The nanobody covered a surface formed by two helices and a neighbouring strand of its target, a type II toxin-antitoxin system RelE/ParE family toxin from Phyllobacteriaceae. Hydrophobic side chains lay there alongside several glutamates.

Target sequence: MAYRLIFAPLAERDLAEIEAFISVESPLAAQRMILRFEKAAMMLTERPYVGAPVLLPKRRGLRKWTVSPYVIFYRIADEELQIVRILHSARDIHRQLPTE

Starting nanobody: QVQLQESGGGLVQAGGSLTLSCAVSGLTLFSLALGWFRQAPGKEREFVAAIRWSDGSTYYTDSVKGRFTISRDNAKNTVFLQMNSLKPEDTAVYYCAAERFGGLRRLSGGDGSLYWGQGTQVTVSS

This is the structural model for those sequences.
Amino acid sequence: MAYRLIFAPLAERDLAEIEAFISVESPLAAQRMILRFEKAAMMLTERPYVGAPVLLPKRRGLRKWTVSPYVIFYRIADEELQIVRILHSARDIHRQLPTE
Amino acid sequence: QVQLQESGGGLVQAGGSLTLSCAVSGLTLFSLALGWFRQAPGKEREFVAAIRWSDGSTYYTDSVKGRFTISRDNAKNTVFLQMNSLKPEDTAVYYCAAERFGGLRRLSGGDGSLYWGQGTQVTVSS
């Protein structure tokens, strides 16, 4: 059974920032990147446990899936696949992930 | 973060036509699927039609195929539902809805994953 896809407010902002950033160089490349995120997100709703767990304190249930050069951080709860953040792989993950 | 506002509802005679509009605001519209649901008195909300912003592909429930057309205007950030050959059974409150990445058909009125408008009444008299 596929999980319901939910975007956290910060993940919505991450998407907008990524689209804007890539669009400076190529609006078409930005659109292609967004479509890659869509494909990954839909796959995760079907196979939510394929992503690697994020083993950091106060981030229980957080998992990650790479869509190079970005990483999708997500949780599985209450039949929802909750996209928490989408961050560039070179960023300081420890400082950018919410604690809870 | 995505906001939707419907307009264009009203009273029309059977066989007539009506165009509904849904103004869309928010970020990253490219990644949205937008569409229409309707709810007749005493009935469950049902899917009508959807369009993907990214490629303009459309999907319709069987009872409206050939009569209803969904379209978009990128310059105005607006989605339209052109309803022709209206029947009394089309009478309902029509809701605009949006979903990030998903197809609206996967969610039949789910609360947490869809953005909803306030609804607009369409009444088709005999």

Residues are numbered sequentially along each chain, not by an antibody scheme. Every verdict on binding, like every structure, came from computation rather than measurement.

In the starting model, the nanobody's CDR1 loop rested Thr28 against target Ala16 and Glu19, and Phe30 against target Gln31, Ile34 and Leu35. Arg52 of CDR2 formed a salt bridge with target Glu38. From CDR3, Arg100 lay against target Phe7 and Leu15 and paired with target Glu12, which also took a hydrogen bond from binder Tyr115. Binder Phe101 sat among the target's Leu5, Phe7, Phe37, Glu38 and Ala41.

The first mutant, S113Y in CDR3, was a far poorer predicted binder than the starting design. The serine had only grazed Arg4, Leu5 and Ile6 on the target's strand, and with tyrosine the nanobody could not be placed reliably. There may have been too little room so near the strand for an aromatic ring.

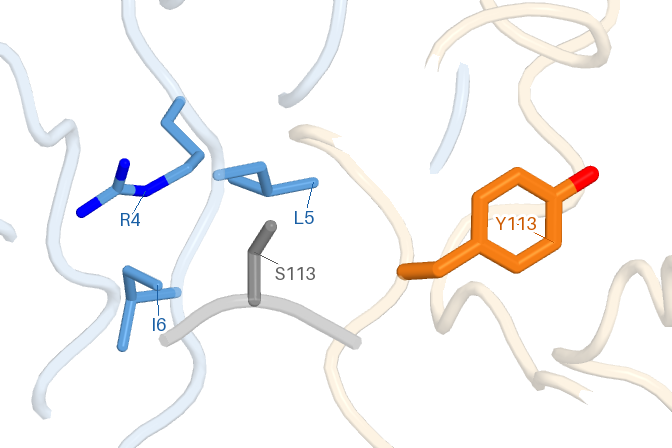
S113Y overlaid on the earlier pose near target Arg4, Leu5 and Ile6, with the old side chain gray, the new one orange and target residues blue. Dashes in these pictures mark polar contacts in a single prediction; the text counts only contacts that most of the models share.

S31G, in CDR1, was predicted to stabilize the complex and was carried forward. Serine and glycine alike made only glancing contact with target Ile34, so the contacts did not explain the gain. Glycine allows backbone angles that other residues disfavor, which may have helped the loop settle.

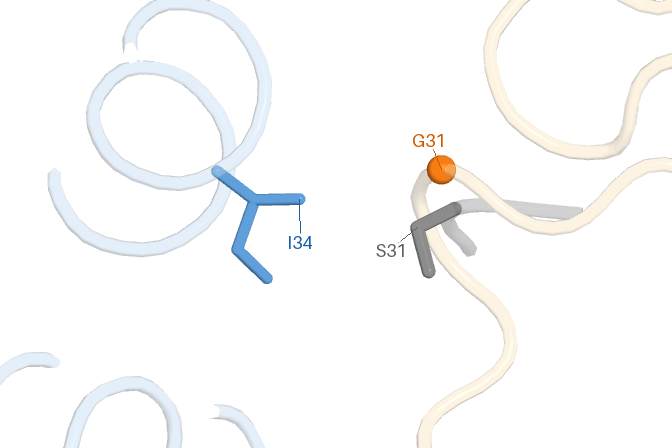
S31G beside target Ile34.

Adding R100I/G112V in CDR3 gave a poorer predicted binder than the best design so far. Ile100 still touched target Phe7 and Glu12, but lacked the arginine's salt bridge to Glu12 and its contact with Leu15. Val112 leaned on target Ile6, which glycine had hardly reached, while binder Thr28 lost contact with target Leu15 and Ala16. The missing charge pair was a plausible cause, although the two substitutions were not separated.

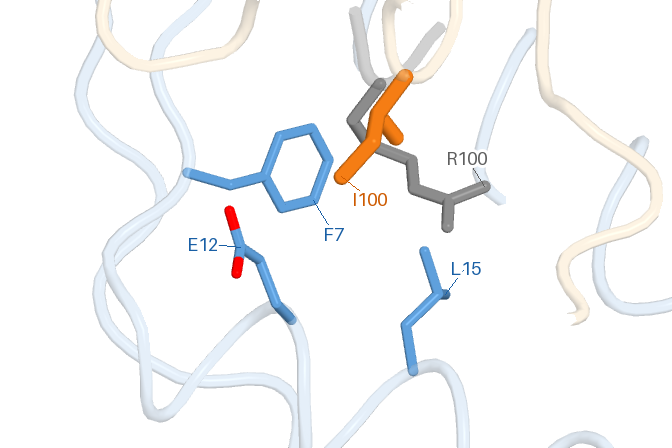
R100I with target Phe7, Glu12 and Leu15.

The CDR3 substitution F101L was predicted to destabilize the complex greatly. The phenylalanine had joined Leu5 and Phe7 on the target's strand to Ile34, Phe37, Glu38 and Ala41 on a helix, and the mutant yielded no trustworthy binding arrangement. Leucine is also hydrophobic, which suggested that the site needed the size or flat shape of the ring as well.

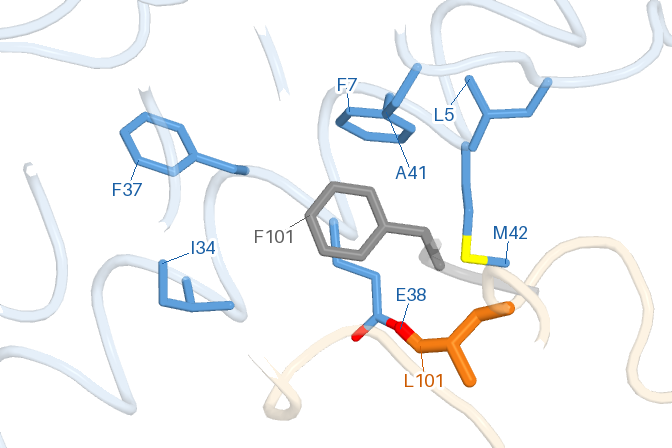
F101L among target Leu5, Phe7, Ile34, Phe37, Glu38, Ala41 and Met42.

F30V/F101M, spanning CDR1 and CDR3, made a much poorer predicted binder. It removed both the ring lying on target Gln31, Ile34 and Leu35 and the ring seated between the target's strand and helix. The modelled placement was too uncertain to reveal new contacts, and this mutant alone could not show how the loss was shared.

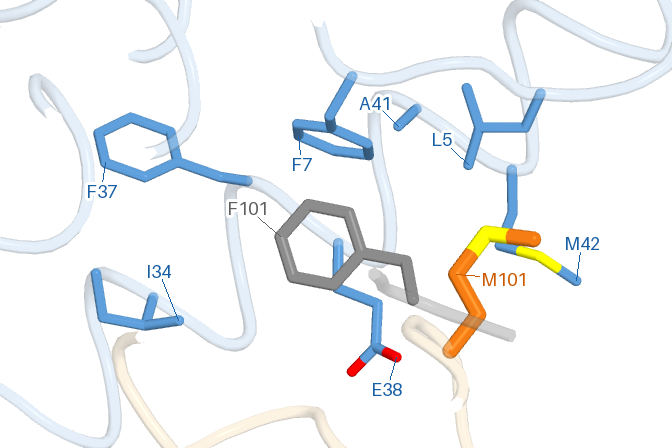
F101M from the double mutant, with target residues including Leu5, Phe7, Phe37 and Ala41.

With Y115L, at the end of CDR3, the complex was predicted to be strongly destabilized, and no dependable pose emerged. In the best design so far the tyrosine had merely brushed target Glu12, too little to explain so large an effect. Its hydroxyl had bonded to that glutamate in the starting model, which a leucine side chain cannot do, and its ring may also have supported the loop.

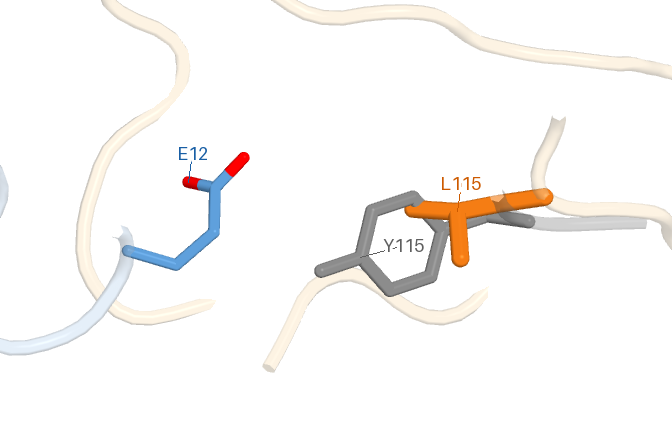
Y115L superimposed on the earlier pose, next to target Glu12.

L27T in CDR1 produced a better predicted binder and joined S31G in the best design so far. Leucine had pressed a nonpolar side chain against target Glu12, whereas threonine formed a hydrogen bond with it. A hydroxyl was probably the more suitable neighbour for a carboxylate. Binder Val2, in the framework, and Tyr115 also settled against that glutamate, and binder Ser113 closed in on target Ile6.

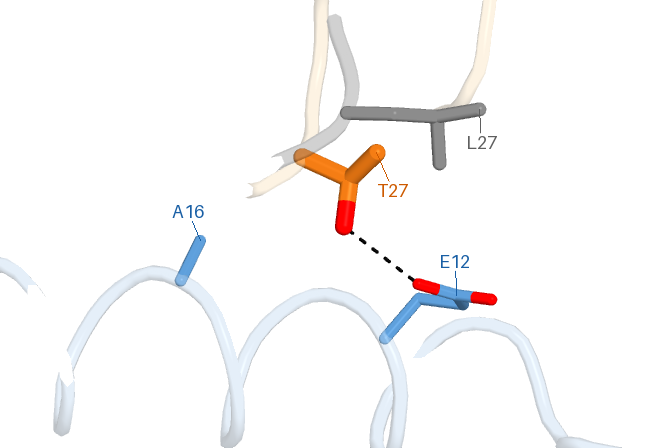
L27T with target Glu12 and Ala16.

A large destabilization was predicted for F101Q. The ring's contacts with target Leu5, Phe7 and the helix from Ile34 to Ala41 gave way to a model with no well-defined interface. An amide is costly to bury without hydrogen-bond partners, and glutamine, like leucine, presumably failed to fill the space left by the ring.

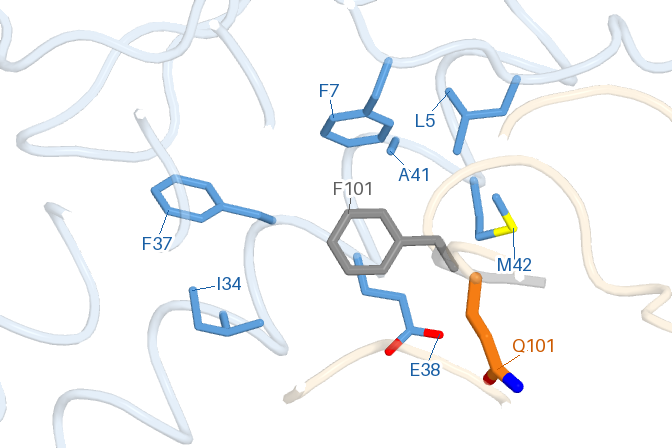
F101Q placed on the earlier pose, amid target residues including Leu5, Phe7, Ile34 and Phe37.

The CDR1 mutant F30H was about as good a predicted binder as the best design so far, and was not adopted. Histidine kept the phenylalanine's contacts with target Gln31 and Ile34 and added Glu19. Elsewhere, binder Gly109 gained a backbone hydrogen bond to target Arg4, while binder Ser113 came away from target Ile6. This partly polar patch seemed to accept a polar ring as readily as a hydrophobic one.

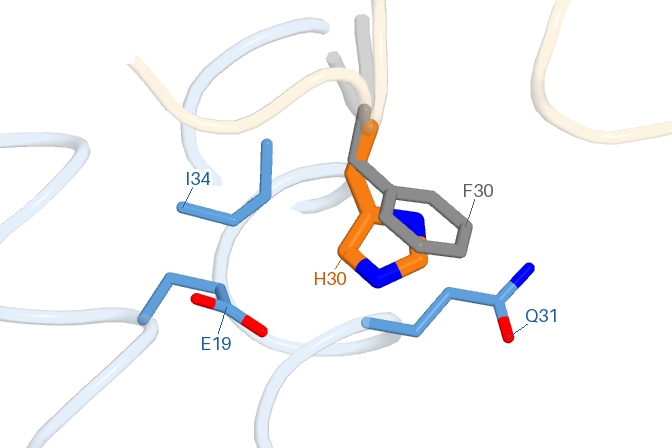
F30H against target Glu19, Gln31 and Ile34.

T28G, in the same loop, was a far poorer predicted binder. Threonine had nestled against Leu15, Ala16 and Glu19 on a target helix, and without it the nanobody's position became uncertain. Glycine has no side chain to occupy that space, and it may also have loosened the loop.

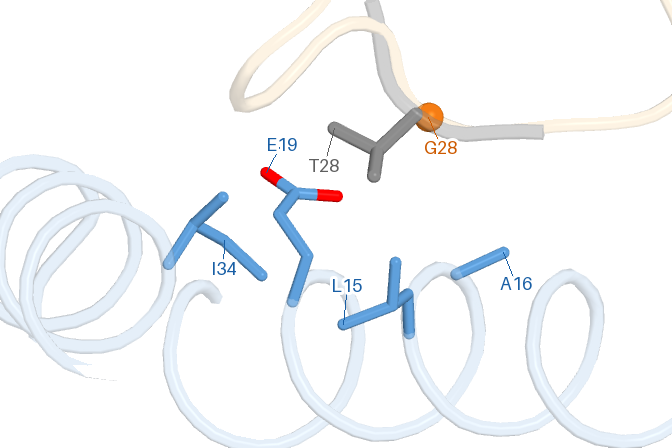
T28G laid over the earlier pose, with target Leu15, Ala16 and Glu19.

In CDR3, R100T was predicted to destabilize the complex severely, leaving no reliable pose. Arginine had done two jobs, laying its long side chain against target Phe7 and Leu15 and pairing its charge with target Glu12. Threonine, like the isoleucine tried earlier, is shorter and uncharged, so both results were consistent with a need for reach and positive charge.

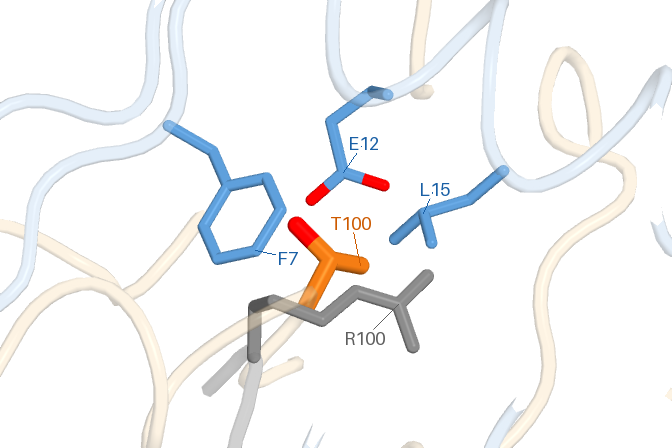
R100T overlaid on the earlier pose, beside target Phe7, Glu12 and Leu15.

The CDR3 pair E99K/G112P was predicted to stabilize the complex, and both substitutions were carried forward. Neither original residue had touched the target consistently. Lys99 now just reached target Leu5, and Pro112 rested on target Arg4. Binder Ser113 shifted from target Ile6 to Arg4, binder Phe30 gained contact with target Glu19, and binder Gly102 formed a backbone hydrogen bond to target Glu38. Proline may have stiffened the loop in a useful shape, and lysine may have suited an acidic surface better than glutamate, but neither could be credited alone.

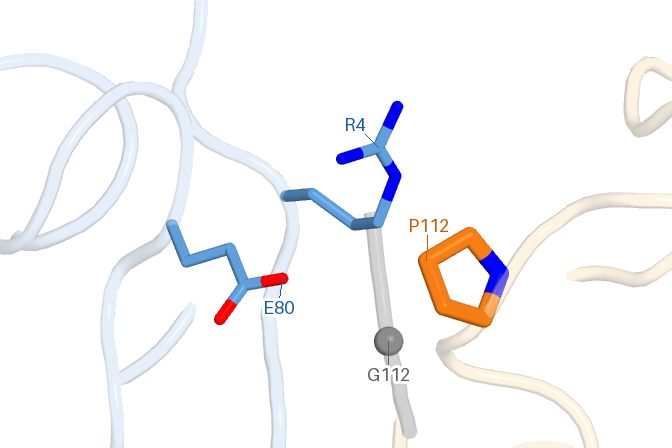
G112P near target Arg4 and Glu80, with the earlier binder laid onto the new pose.

Made on that design, P112E gave a much poorer predicted binder. Where proline had lain against target Arg4, the glutamate ended up close to target Glu80. Although an acid might seem a natural partner for the arginine, repulsion between the carboxylates probably counted for more, perhaps together with the loss of proline's rigidity.

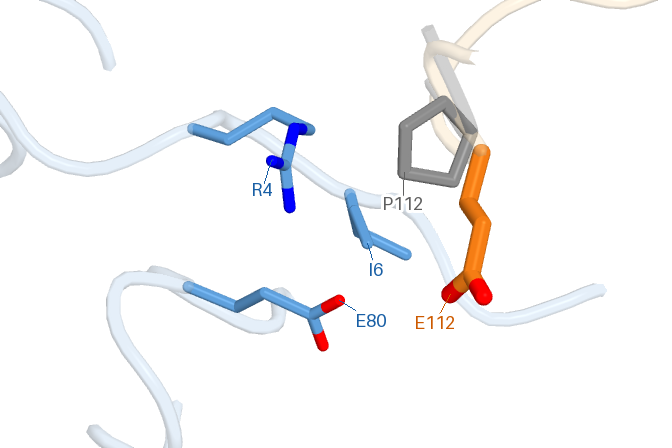
P112E with target Arg4, Ile6 and Glu80.

F30Q/D111Y, in CDR1 and CDR3, was predicted to destabilize the complex. Gln30 stayed against target Gln31 and Ile34 but lost Glu19. Binder Asp111 had formed a salt bridge with target Arg4, whereas tyrosine found no lasting contact, and binder Ser113 also left that arginine. The broken salt bridge was a likely contributor, though its effect could not be separated from the change at position 30.

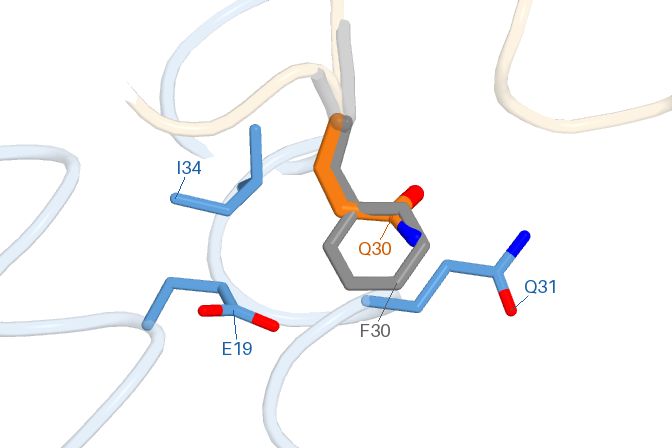
F30Q beside target Glu19, Gln31 and Ile34.

The mutant T28S/S54W was a far poorer predicted binder and could not be positioned with confidence. In CDR1, serine removed a methyl group from the residue that had fitted against target Leu15, Ala16 and Glu19. In CDR2, a bulky tryptophan replaced a serine that had only skimmed target Leu35. Lost packing, new crowding or both could have been responsible.

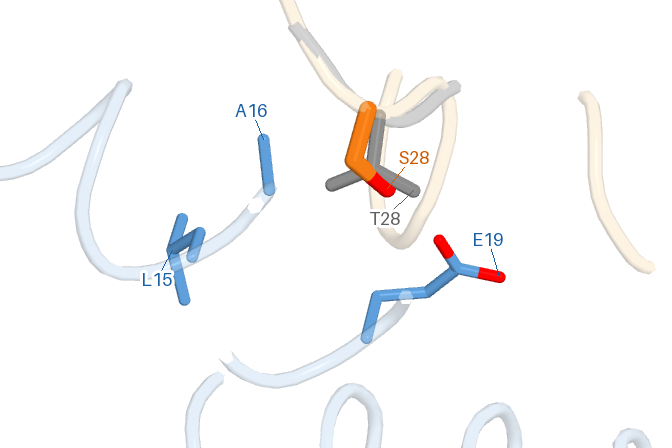
T28S superimposed on the earlier pose, with target Leu15, Ala16 and Glu19.

F101M on its own was predicted to destabilize the complex sharply. No credible arrangement replaced the ring's fit among target Leu5, Phe7, Ile34, Phe37, Glu38 and Ala41. Methionine is long and hydrophobic but flexible, so, with leucine and glutamine, it pointed to a need for a broad, rigid ring. It might also have been enough to account for the earlier F30V/F101M result, leaving the effect of valine unknown.

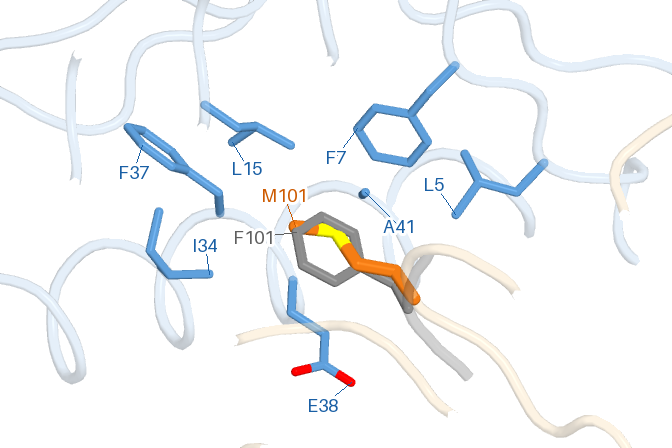
F101M surrounded by target Leu5, Phe7, Leu15, Ile34, Phe37, Glu38 and Ala41.

The best design overall carried L27T/S31G/E99K/G112P. It was a far better predicted binder than the starting nanobody, and its interface was modelled with moderate confidence.

Final nanobody: QVQLQESGGGLVQAGGSLTLSCAVSGTTLFGLALGWFRQAPGKEREFVAAIRWSDGSTYYTDSVKGRFTISRDNAKNTVFLQMNSLKPEDTAVYYCAAKRFGGLRRLSGGDPSLYWGQGTQVTVSS

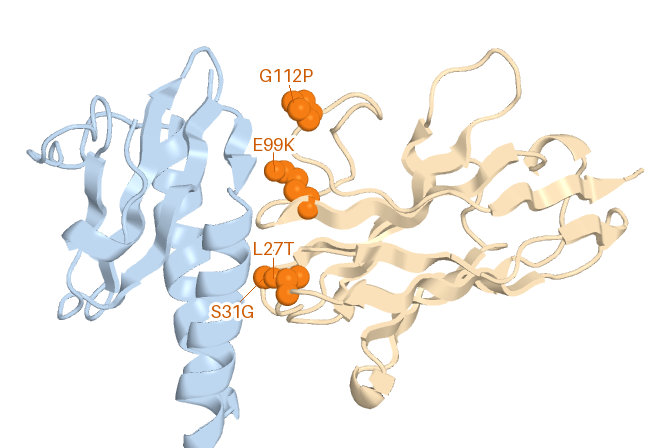
The whole final complex, with the target pale blue, the binder pale orange and the side chains that differ from the start as orange spheres.

Against this target, the predictions favored a binder anchored by Phe101 between strand and helix, with Thr28 fitted against target Leu15, Ala16 and Glu19. They favored surrounding target Glu12 with polar partners: a long, positive Arg100 and the hydroxyls of Thr27 and Tyr115. Salt bridges from binder Arg52 to target Glu38 and from binder Asp111 to target Arg4 completed the modelled interface, though neither was tested in isolation. Glycine was preferred to serine at binder position 31, Lys99 and Pro112 were favored as a pair, and position 30 accepted either phenylalanine or histidine.

The predictions argued against leucine, methionine or glutamine at binder position 101, short uncharged residues at 100, glycine at 28 and leucine at 115. Where CDR3 ran beside the target's strand, they favored keeping position 113 small and avoiding an acid at 112, close to target Glu80.